# Side-chain swaps in a nanobody against a plasmid stabilization system protein

Target, a plasmid stabilization system protein from Pirellulaceae: MSRYLLSHSANANLDEIAGDASNAVAILEALHNTFQVLANHPGVGTLREDLLPGIRVFSPPRPANNYVIFFYPISGGIEVAAVIHGSRDWISMFTDGFRPKKS

Starting nanobody (VHH): QVQLQESGGGLVQPGGSLRLSCAASGTTRPLYHVGWYRQAPGKERELVASIRLFQEPEYAESVEGRFTISRDNVKNTLYLQMNSLKPEDTAMYYCRDFISDSWGQGTQVTVSS

Predicted starting complex, target first:
Amino acid sequence: MSRYLLSHSANANLDEIAGDASNAVAILEALHNTFQVLANHPGVGTLREDLLPGIRVFSPPRPANNYVIFFYPISGGIEVAAVIHGSRDWISMFTDGFRPKKS
Amino acid sequence: QVQLQESGGGLVQPGGSLRLSCAASGTTRPLYHVGWYRQAPGKERELVASIRLFQEPEYAESVEGRFTISRDNVKNTLYLQMNSLKPEDTAMYYCRDFISDSWGQGTQVTVSS
Repeated sequence: MSRYLLSHSANANLDEIAGDASNAVAILEALHNTFQVLANHPGVGTLREDLLPGIRVFSPPRPANNYVIFFYPISGGIEVAAVIHGSRDWISMFTDGFRPKKS
Repeated sequence: QVQLQESGGGLVQPGGSLRLSCAASGTTRPLYHVGWYRQAPGKERELVASIRLFQEPEYAESVEGRFTISRDNVKNTLYLQMNSLKPEDTAMYYCRDFISDSWGQGTQVTVSS
């Protein structure tokens, strides 16, 4: 089975969801199930080279449907770069040097 | 406010085992991102193990293969199984909820001949 890796920034995004959302466990479960689907089928996401070279985006199903998953295909699966609420200004976040923090 | 209480510390011989528990109260939801830290005398507090719900645990290199973090979502309790204990594992052990930035009071683990 293909696998998914979560960047430090993606994990910080998931922690924010855990702290902010009233149905956080259901949202996070749906996100993790979606990460596995994308790991198995990386081409399903939409290529968005206007944001970053090679990055793909995908909108997960309910109850996580208000979030957007940003990811890269990698050997053996995907790397999840970010999980951002759909109402936020994504372009500004990527152009301001968005990078995962070391743990 | 999430409240955390550790237990299970004690004195053990090298090569022995202990199981630490961290009971959470003040919330009805499973904790998402939790972990164990330790602080030895004269040293900085260090992360030992952490786990996020739906993800594999992460461990400090010094404890990998010897310690196992786990959780019981029904009891809302975090565990640290510590096997093959060494004198350098002697420290005060703390649990932390990363989401609320809550800490327990700590439980002492002493590994001595």

The site is mostly helical. It combines nonpolar target residues (L14, A18, V25, L28) with polar ones (N11, H32) and two acids (D15, E29), bordered by Y4 and L6 on a strand and S22 in a loop. The nanobody approaches with its three binding loops, CDR1, CDR2 and CDR3.

All structures and binding effects here are inferred by computation, not measured. Numbering runs sequentially along each chain rather than following an antibody scheme. Swaps are always in the binder, and each variant is built on and compared with the reference, the best design so far.

## Variant 1: R52S/L53M/Q55H

In CDR2, R52 lies against target N11 and forms a salt bridge with D15, L53 grazes target V25 and H32, and Q55 hydrogen-bonds to target N11 while touching L6 and H32. The calculation strongly disfavors the variant, and no reliable pose emerges. Serine cannot replace the salt bridge, which is one plausible cause.

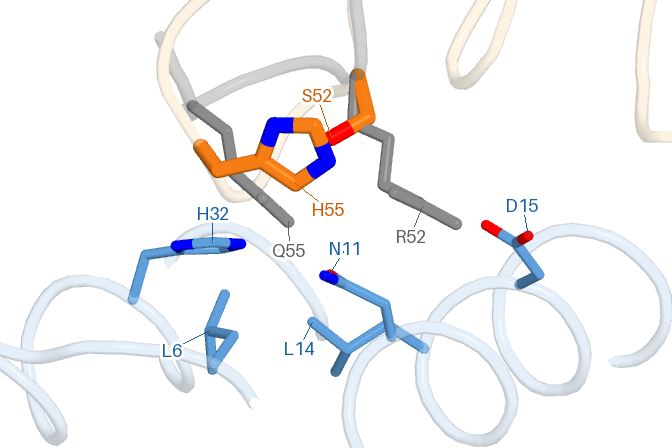
Q55H and R52S overlaid on the reference pose near target N11, D15 and H32, with old side chains gray, new ones orange and target residues blue. Only one of the repeated predictions is pictured each time, with dashes for its possible hydrogen bonds; the text counts only contacts that most of the models share.

## Variant 2: Y32R/R52Y/F54L

Binder Y32, in CDR1, rests on target L14, D15, A18 and L28. F54, in CDR2, covers target L28, E29 and H32, and R52 pairs with D15. These swaps are predicted to diminish binding sharply. The placement becomes uncertain, perhaps because two contacting rings and the salt bridge go at once.

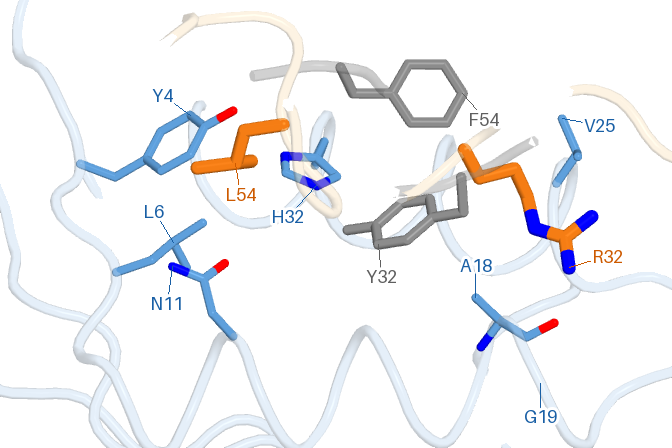
F54L and Y32R superimposed on the reference pose, near target A18, V25 and H32.

## Variant 3: R29L/Y32F/F54H

R29, in CDR1, hydrogen-bonds to the backbone of target A21, while Y32 and F54 share target L28. The combination is predicted to be very harmful and leaves no trustworthy pose. Leucine's side chain cannot donate that bond, and histidine offers less nonpolar surface than phenylalanine; either could matter.

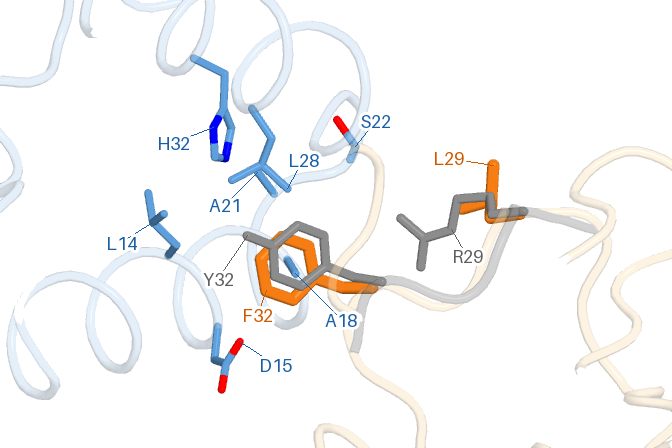
Y32F and R29L laid onto the reference pose, beside target D15, A21 and L28.

## Variant 4: P30V/Y32F/F54S

P30, in CDR1, only brushes target V25, whereas Y32 and F54 lie along the helices. The calculation heavily disfavors this set and cannot place it with confidence. Serine probably leaves target L28 poorly covered, though the lost tyrosine hydroxyl may also count.

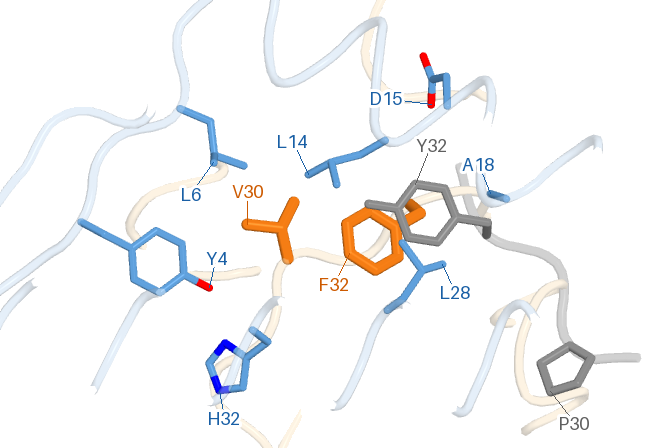
Y32F and P30V, shown with target L14, D15, A18 and L28.

## Variant 5: Y32G/Q55V

Y32 covers the patch around target L14, and Q55 hydrogen-bonds to target N11. A large loss of binding is predicted, with no dependable pose. Glycine has no side chain to pack and valine has no polar group, so both contacts are presumably weakened.

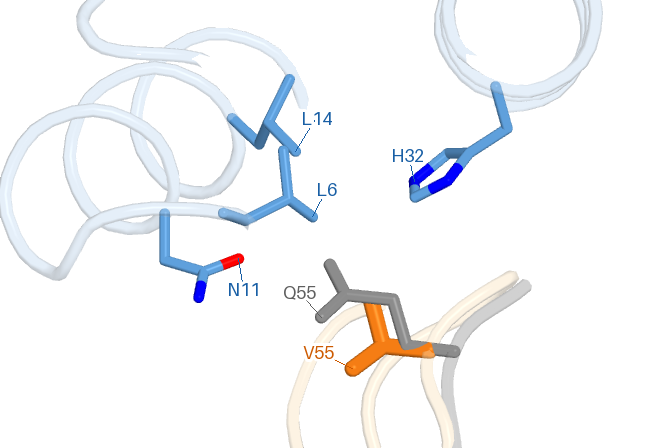
Q55V overlaid on the reference pose, near target L6, N11 and H32.

## Variant 6: Y32H/L53Y

Y32 sits against target L14, D15, A18 and L28, and L53 makes glancing contact with target V25 and H32. The pair is predicted to be highly harmful. With no settled pose, the smaller ring at 32 and the bulkier residue at 53 are both suspects.

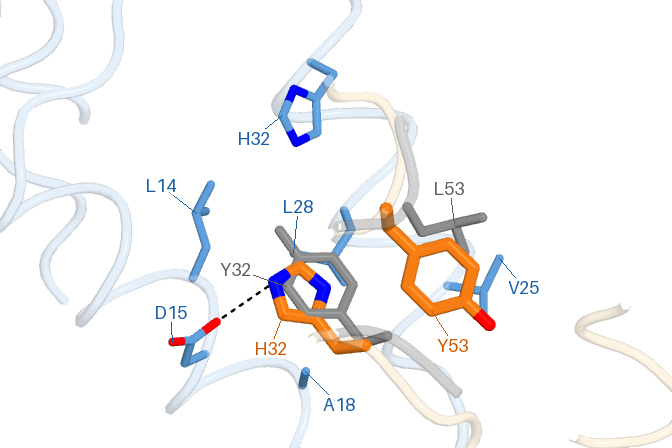
Y32H and L53Y, with target D15, V25, L28 and H32.

## Variant 7: H33N/L53T/I99H

H33, in CDR1, hydrogen-bonds to target D15. I99, in CDR3, leans on D15 and A18, and L53 is peripheral. Predicted binding falls steeply, and the pose is unresolved. Changing two neighbors of D15 together may upset the fit around that acid.

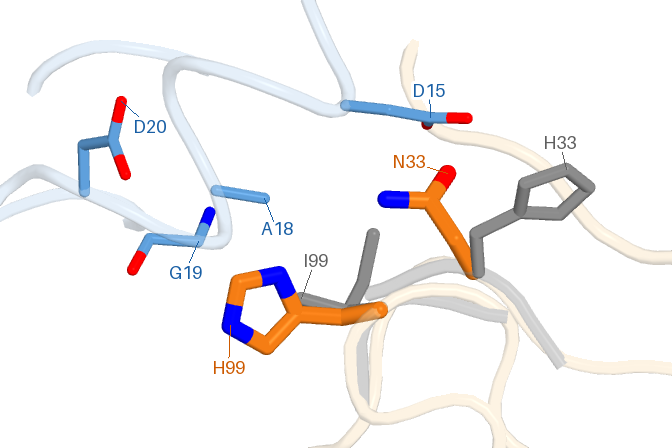
I99H and H33N superimposed on the reference pose, beside target D15 and A18.

## Variant 8: Y32P/F54G

Between them, Y32 and F54 span the target's helical surface from L14 to H32. This variant is strongly disfavored by the calculation, which finds no convincing pose. Removing both rings likely strips away much of the packing, and proline and glycine may also reshape the loops.

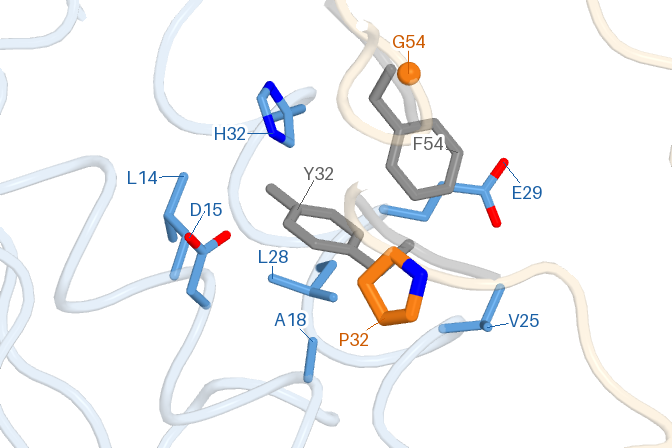
Y32P and F54G laid onto the reference pose, facing target L14, L28 and H32.

## Variant 9: P30R/Y32H/I99V

P30 skims target V25, Y32 covers the L14 patch, and I99 touches target D15 and A18. Together the swaps are predicted to boost binding, and this variant becomes the reference.

R30 now packs against target V25. Binder H32 keeps the tyrosine's packing partners and adds a hydrogen bond to target D15, while V99 retains only A18. The new contacts may explain the gain, though no swap is isolated. Y32H also appeared in variant 6, so its accompanying swaps evidently matter.

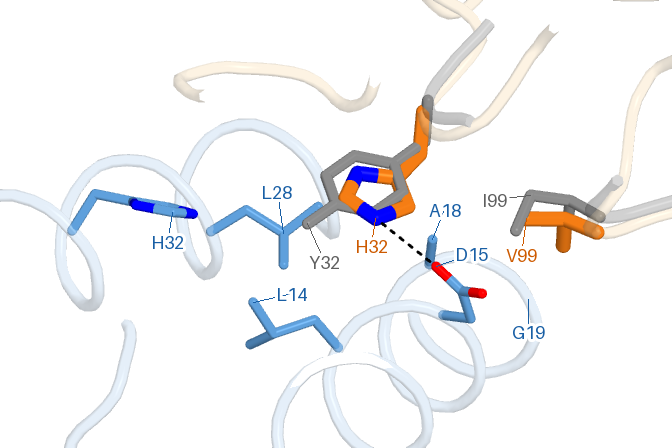
Y32H and I99V, shown with target L14, D15, A18 and L28.

## Variant 10: L53Q/F54Y

In the new reference, L53 packs against target V25, and F54 against target L28, E29 and H32. These swaps are predicted to be very harmful. Y54 keeps the same partners, but Q53 merely grazes target L28 and H32. R29 also loses its bond to target A21, and Q55 its contact with target H32, suggesting that the added polar groups shift the wider interface.

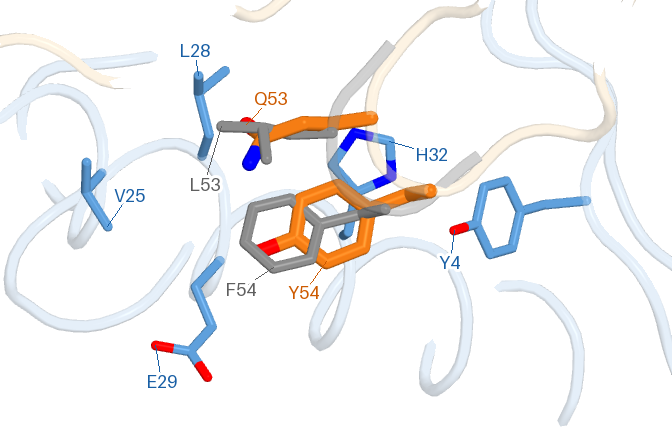
F54Y and L53Q, near target V25, L28, E29 and H32.

## Variant 11: R30H/L53F/F54L

R30 and L53 both rest on target V25, next to F54 on target L28. The calculation disfavors the variant by a wide margin and yields no credible pose. A ring at 53 may be a poor substitute for one at 54, and R30 is lost as well.

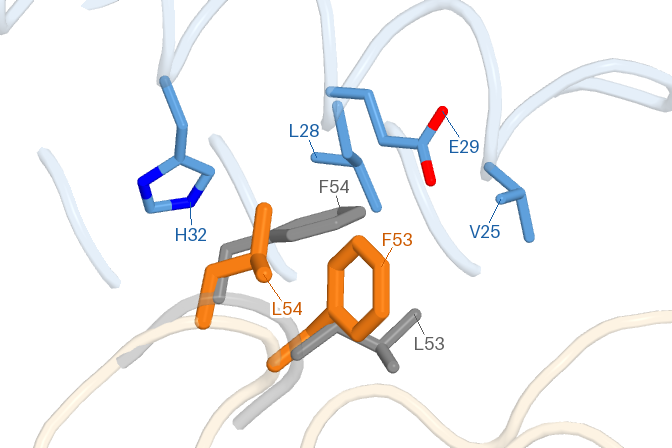
F54L and L53F, with target V25, L28, E29 and H32.

## Variant 12: R30S/R52I/L53Y

R30 and L53 contact target V25, and R52 bridges to target D15. Binding is predicted to diminish greatly, with the placement in doubt. Isoleucine cannot pair with an acid, so the missing salt bridge is again a candidate.

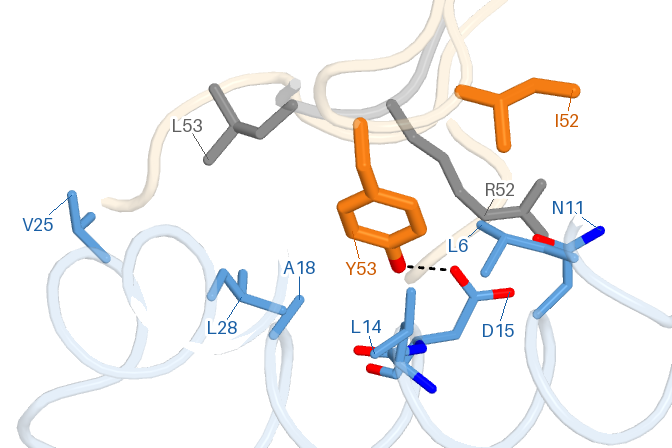
L53Y and R52I, near target N11, D15 and V25.

## Variant 13: R29S/F54D/V99I

R29 bonds to the target's A21 backbone, F54 covers target L28, E29 and H32, and V99 touches target A18. The calculation comes out heavily against this set and gives no firm pose. Aspartate at 54 would bring negative charge close to E29 and a nonpolar leucine, a likely mismatch.

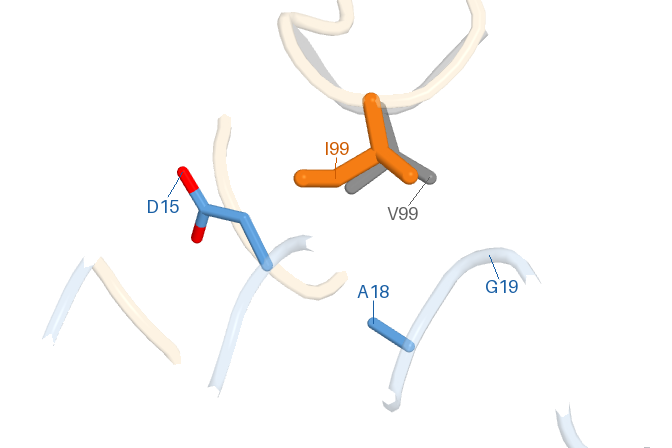
V99I overlaid on the reference pose, beside target D15, A18 and G19.

## Variant 14: R29K/R30P/V99I

R29 reaches target A21, R30 rests on target V25, and V99 meets target A18. The swaps are predicted to be severely harmful, and no clear pose results. Two are conservative, which casts suspicion on restoring proline at 30, but the contacts do not settle the cause.

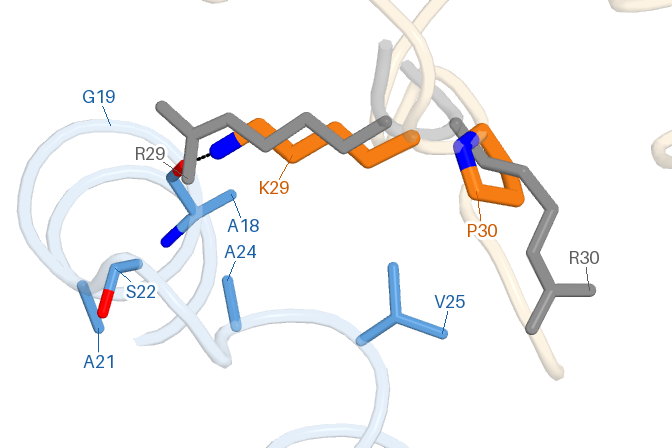
R29K and R30P, with target A21, S22 and V25.

## Variant 15: R29K/H32Y/F54W

R29 bonds to target A21, binder H32 bonds to target D15, and F54 lies over target L28, E29 and H32. The calculation favors this variant, which takes over as the reference with R30 and V99 retained.

Binder Y32 keeps the packing and hydrogen-bonds to target H32 instead of D15. W54 covers the same residues as phenylalanine did. K29 only skims target A21, and L53 no longer packs against V25. The larger rings may fill the helical surface better, although the credit belongs to the set.

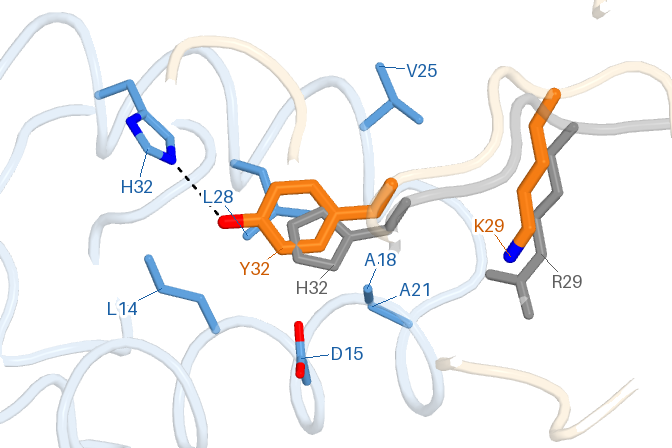
H32Y and R29K, near target D15, A21, L28 and H32.

## Variant 16: R30P/H33R/W54F

R30 now just brushes target V25, H33 hydrogen-bonds to target D15, and W54 covers the L28 patch. A steep drop in binding is predicted, without a reliable pose. Arginine could crowd D15, which R52 already engages, but the two reversions may contribute too.

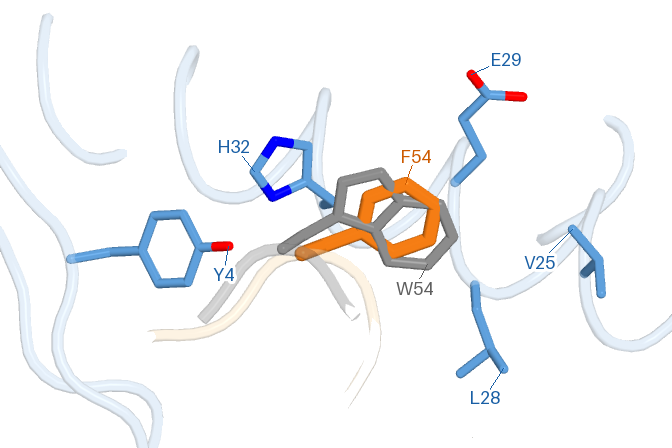
W54F, shown with target Y4, L28, E29 and H32.

## Variant 17: R30I/Y32N

R30 lightly contacts target V25, while Y32 packs around target L14 and bonds to target H32. This pair is strongly disfavored by the calculation, and its pose is uncertain. Asparagine probably lacks the surface that tyrosine or histidine provides here, and the loss of R30 may add to the effect.

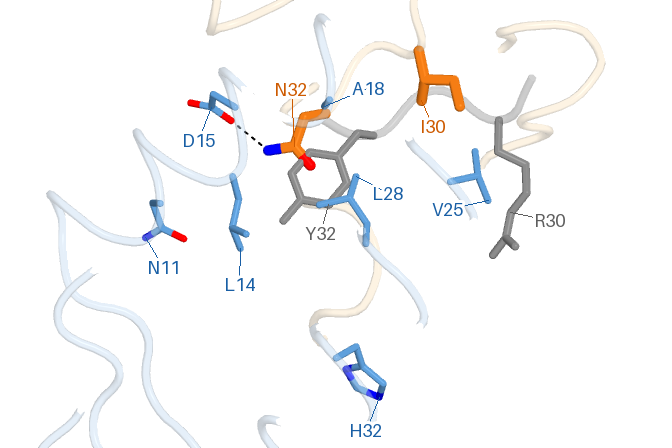
Y32N and R30I, with target L14, V25, L28 and H32.

## Variant 18: V34L/V99I

V34, in CDR1, has no consistent contact with the target, and V99 touches target A18. The pair is predicted to be helpful and is carried forward as the reference.

I99 reaches target D15 as well as A18, plausibly thanks to its extra carbon. L34 still makes no lasting contact, so any effect is presumably indirect. V99I was also in variants 13 and 14, so it does not guarantee a gain.

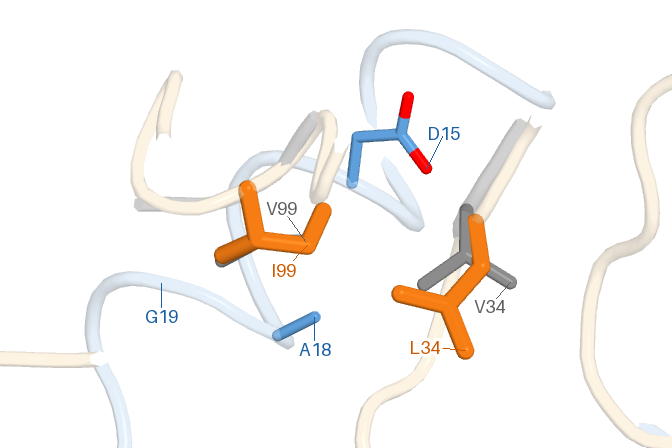
V99I and V34L, with target D15, A18 and G19.

## Variant 19: K29T/L53V/W54F

In this reference, K29 hydrogen-bonds to the backbone of target S22, and L53 grazes target H32. W54 packs against target V25, L28, E29 and H32 and makes a backbone hydrogen bond with target Y4. The swaps are predicted to diminish binding greatly.

T29 has no consistent contact, V53 still grazes target H32, and F54 loses both V25 and the Y4 bond. Shorter side chains at 29 and 54 probably cannot reach the edges of the site.

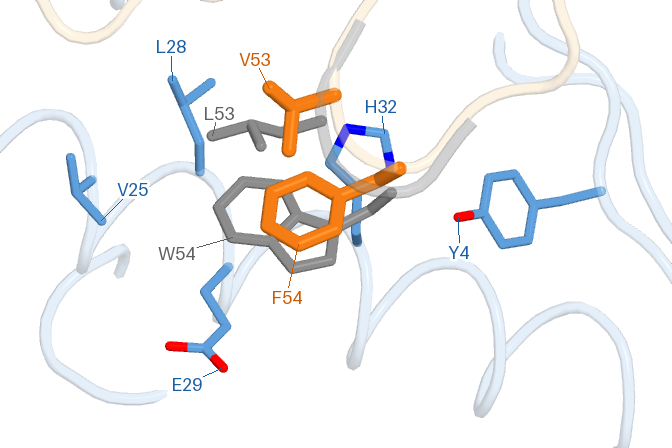
W54F and L53V, near target Y4, V25, L28 and H32.

## The best design

Variant 18 is the best overall, with a confidently modelled interface and far better predicted binding than the start. It carries R29K/P30R/V34L/F54W, with Y32 and I99 back at their original identities.

Final sequence: QVQLQESGGGLVQPGGSLRLSCAASGTTKRLYHLGWYRQAPGKERELVASIRLWQEPEYAESVEGRFTISRDNVKNTLYLQMNSLKPEDTAMYYCRDFISDSWGQGTQVTVSS

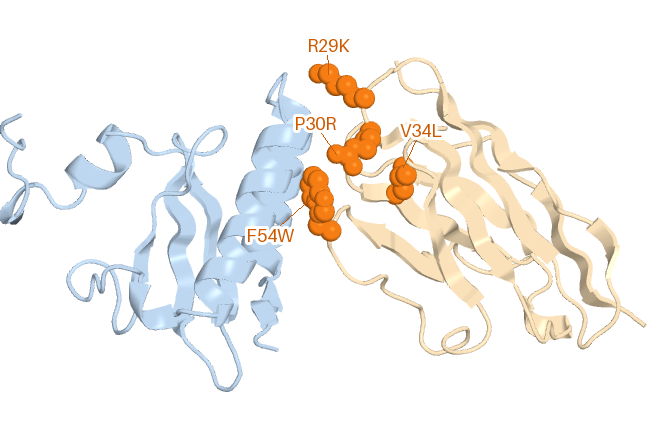
The final complex, with the target pale blue, the binder pale orange and side chains that differ from the start as orange spheres.

## What this target wants from a binder

The predictions favor two aromatic rings on the helices: binder Y32 over target L14, D15, A18 and L28, bonded to target H32, and W54 over target V25, L28, E29 and H32. Histidine can serve at 32 in some combinations.

Around target D15 and N11, they favor polar partners: R52 for the salt bridge, and H33 and Q55 for hydrogen bonds. Isoleucine at 99 adds packing beside target A18. A long basic side chain at 29 reaches the backbone around target A21 and S22. R30, L34 and L53 belong to the favored combination, though their final contacts explain little.

The predictions argue against small or acidic residues at 54, losing the ring at 32, and replacing R52, H33, Q55, L53 or, once present, R30. Every variant combined several swaps, so these preferences are inferences about combinations.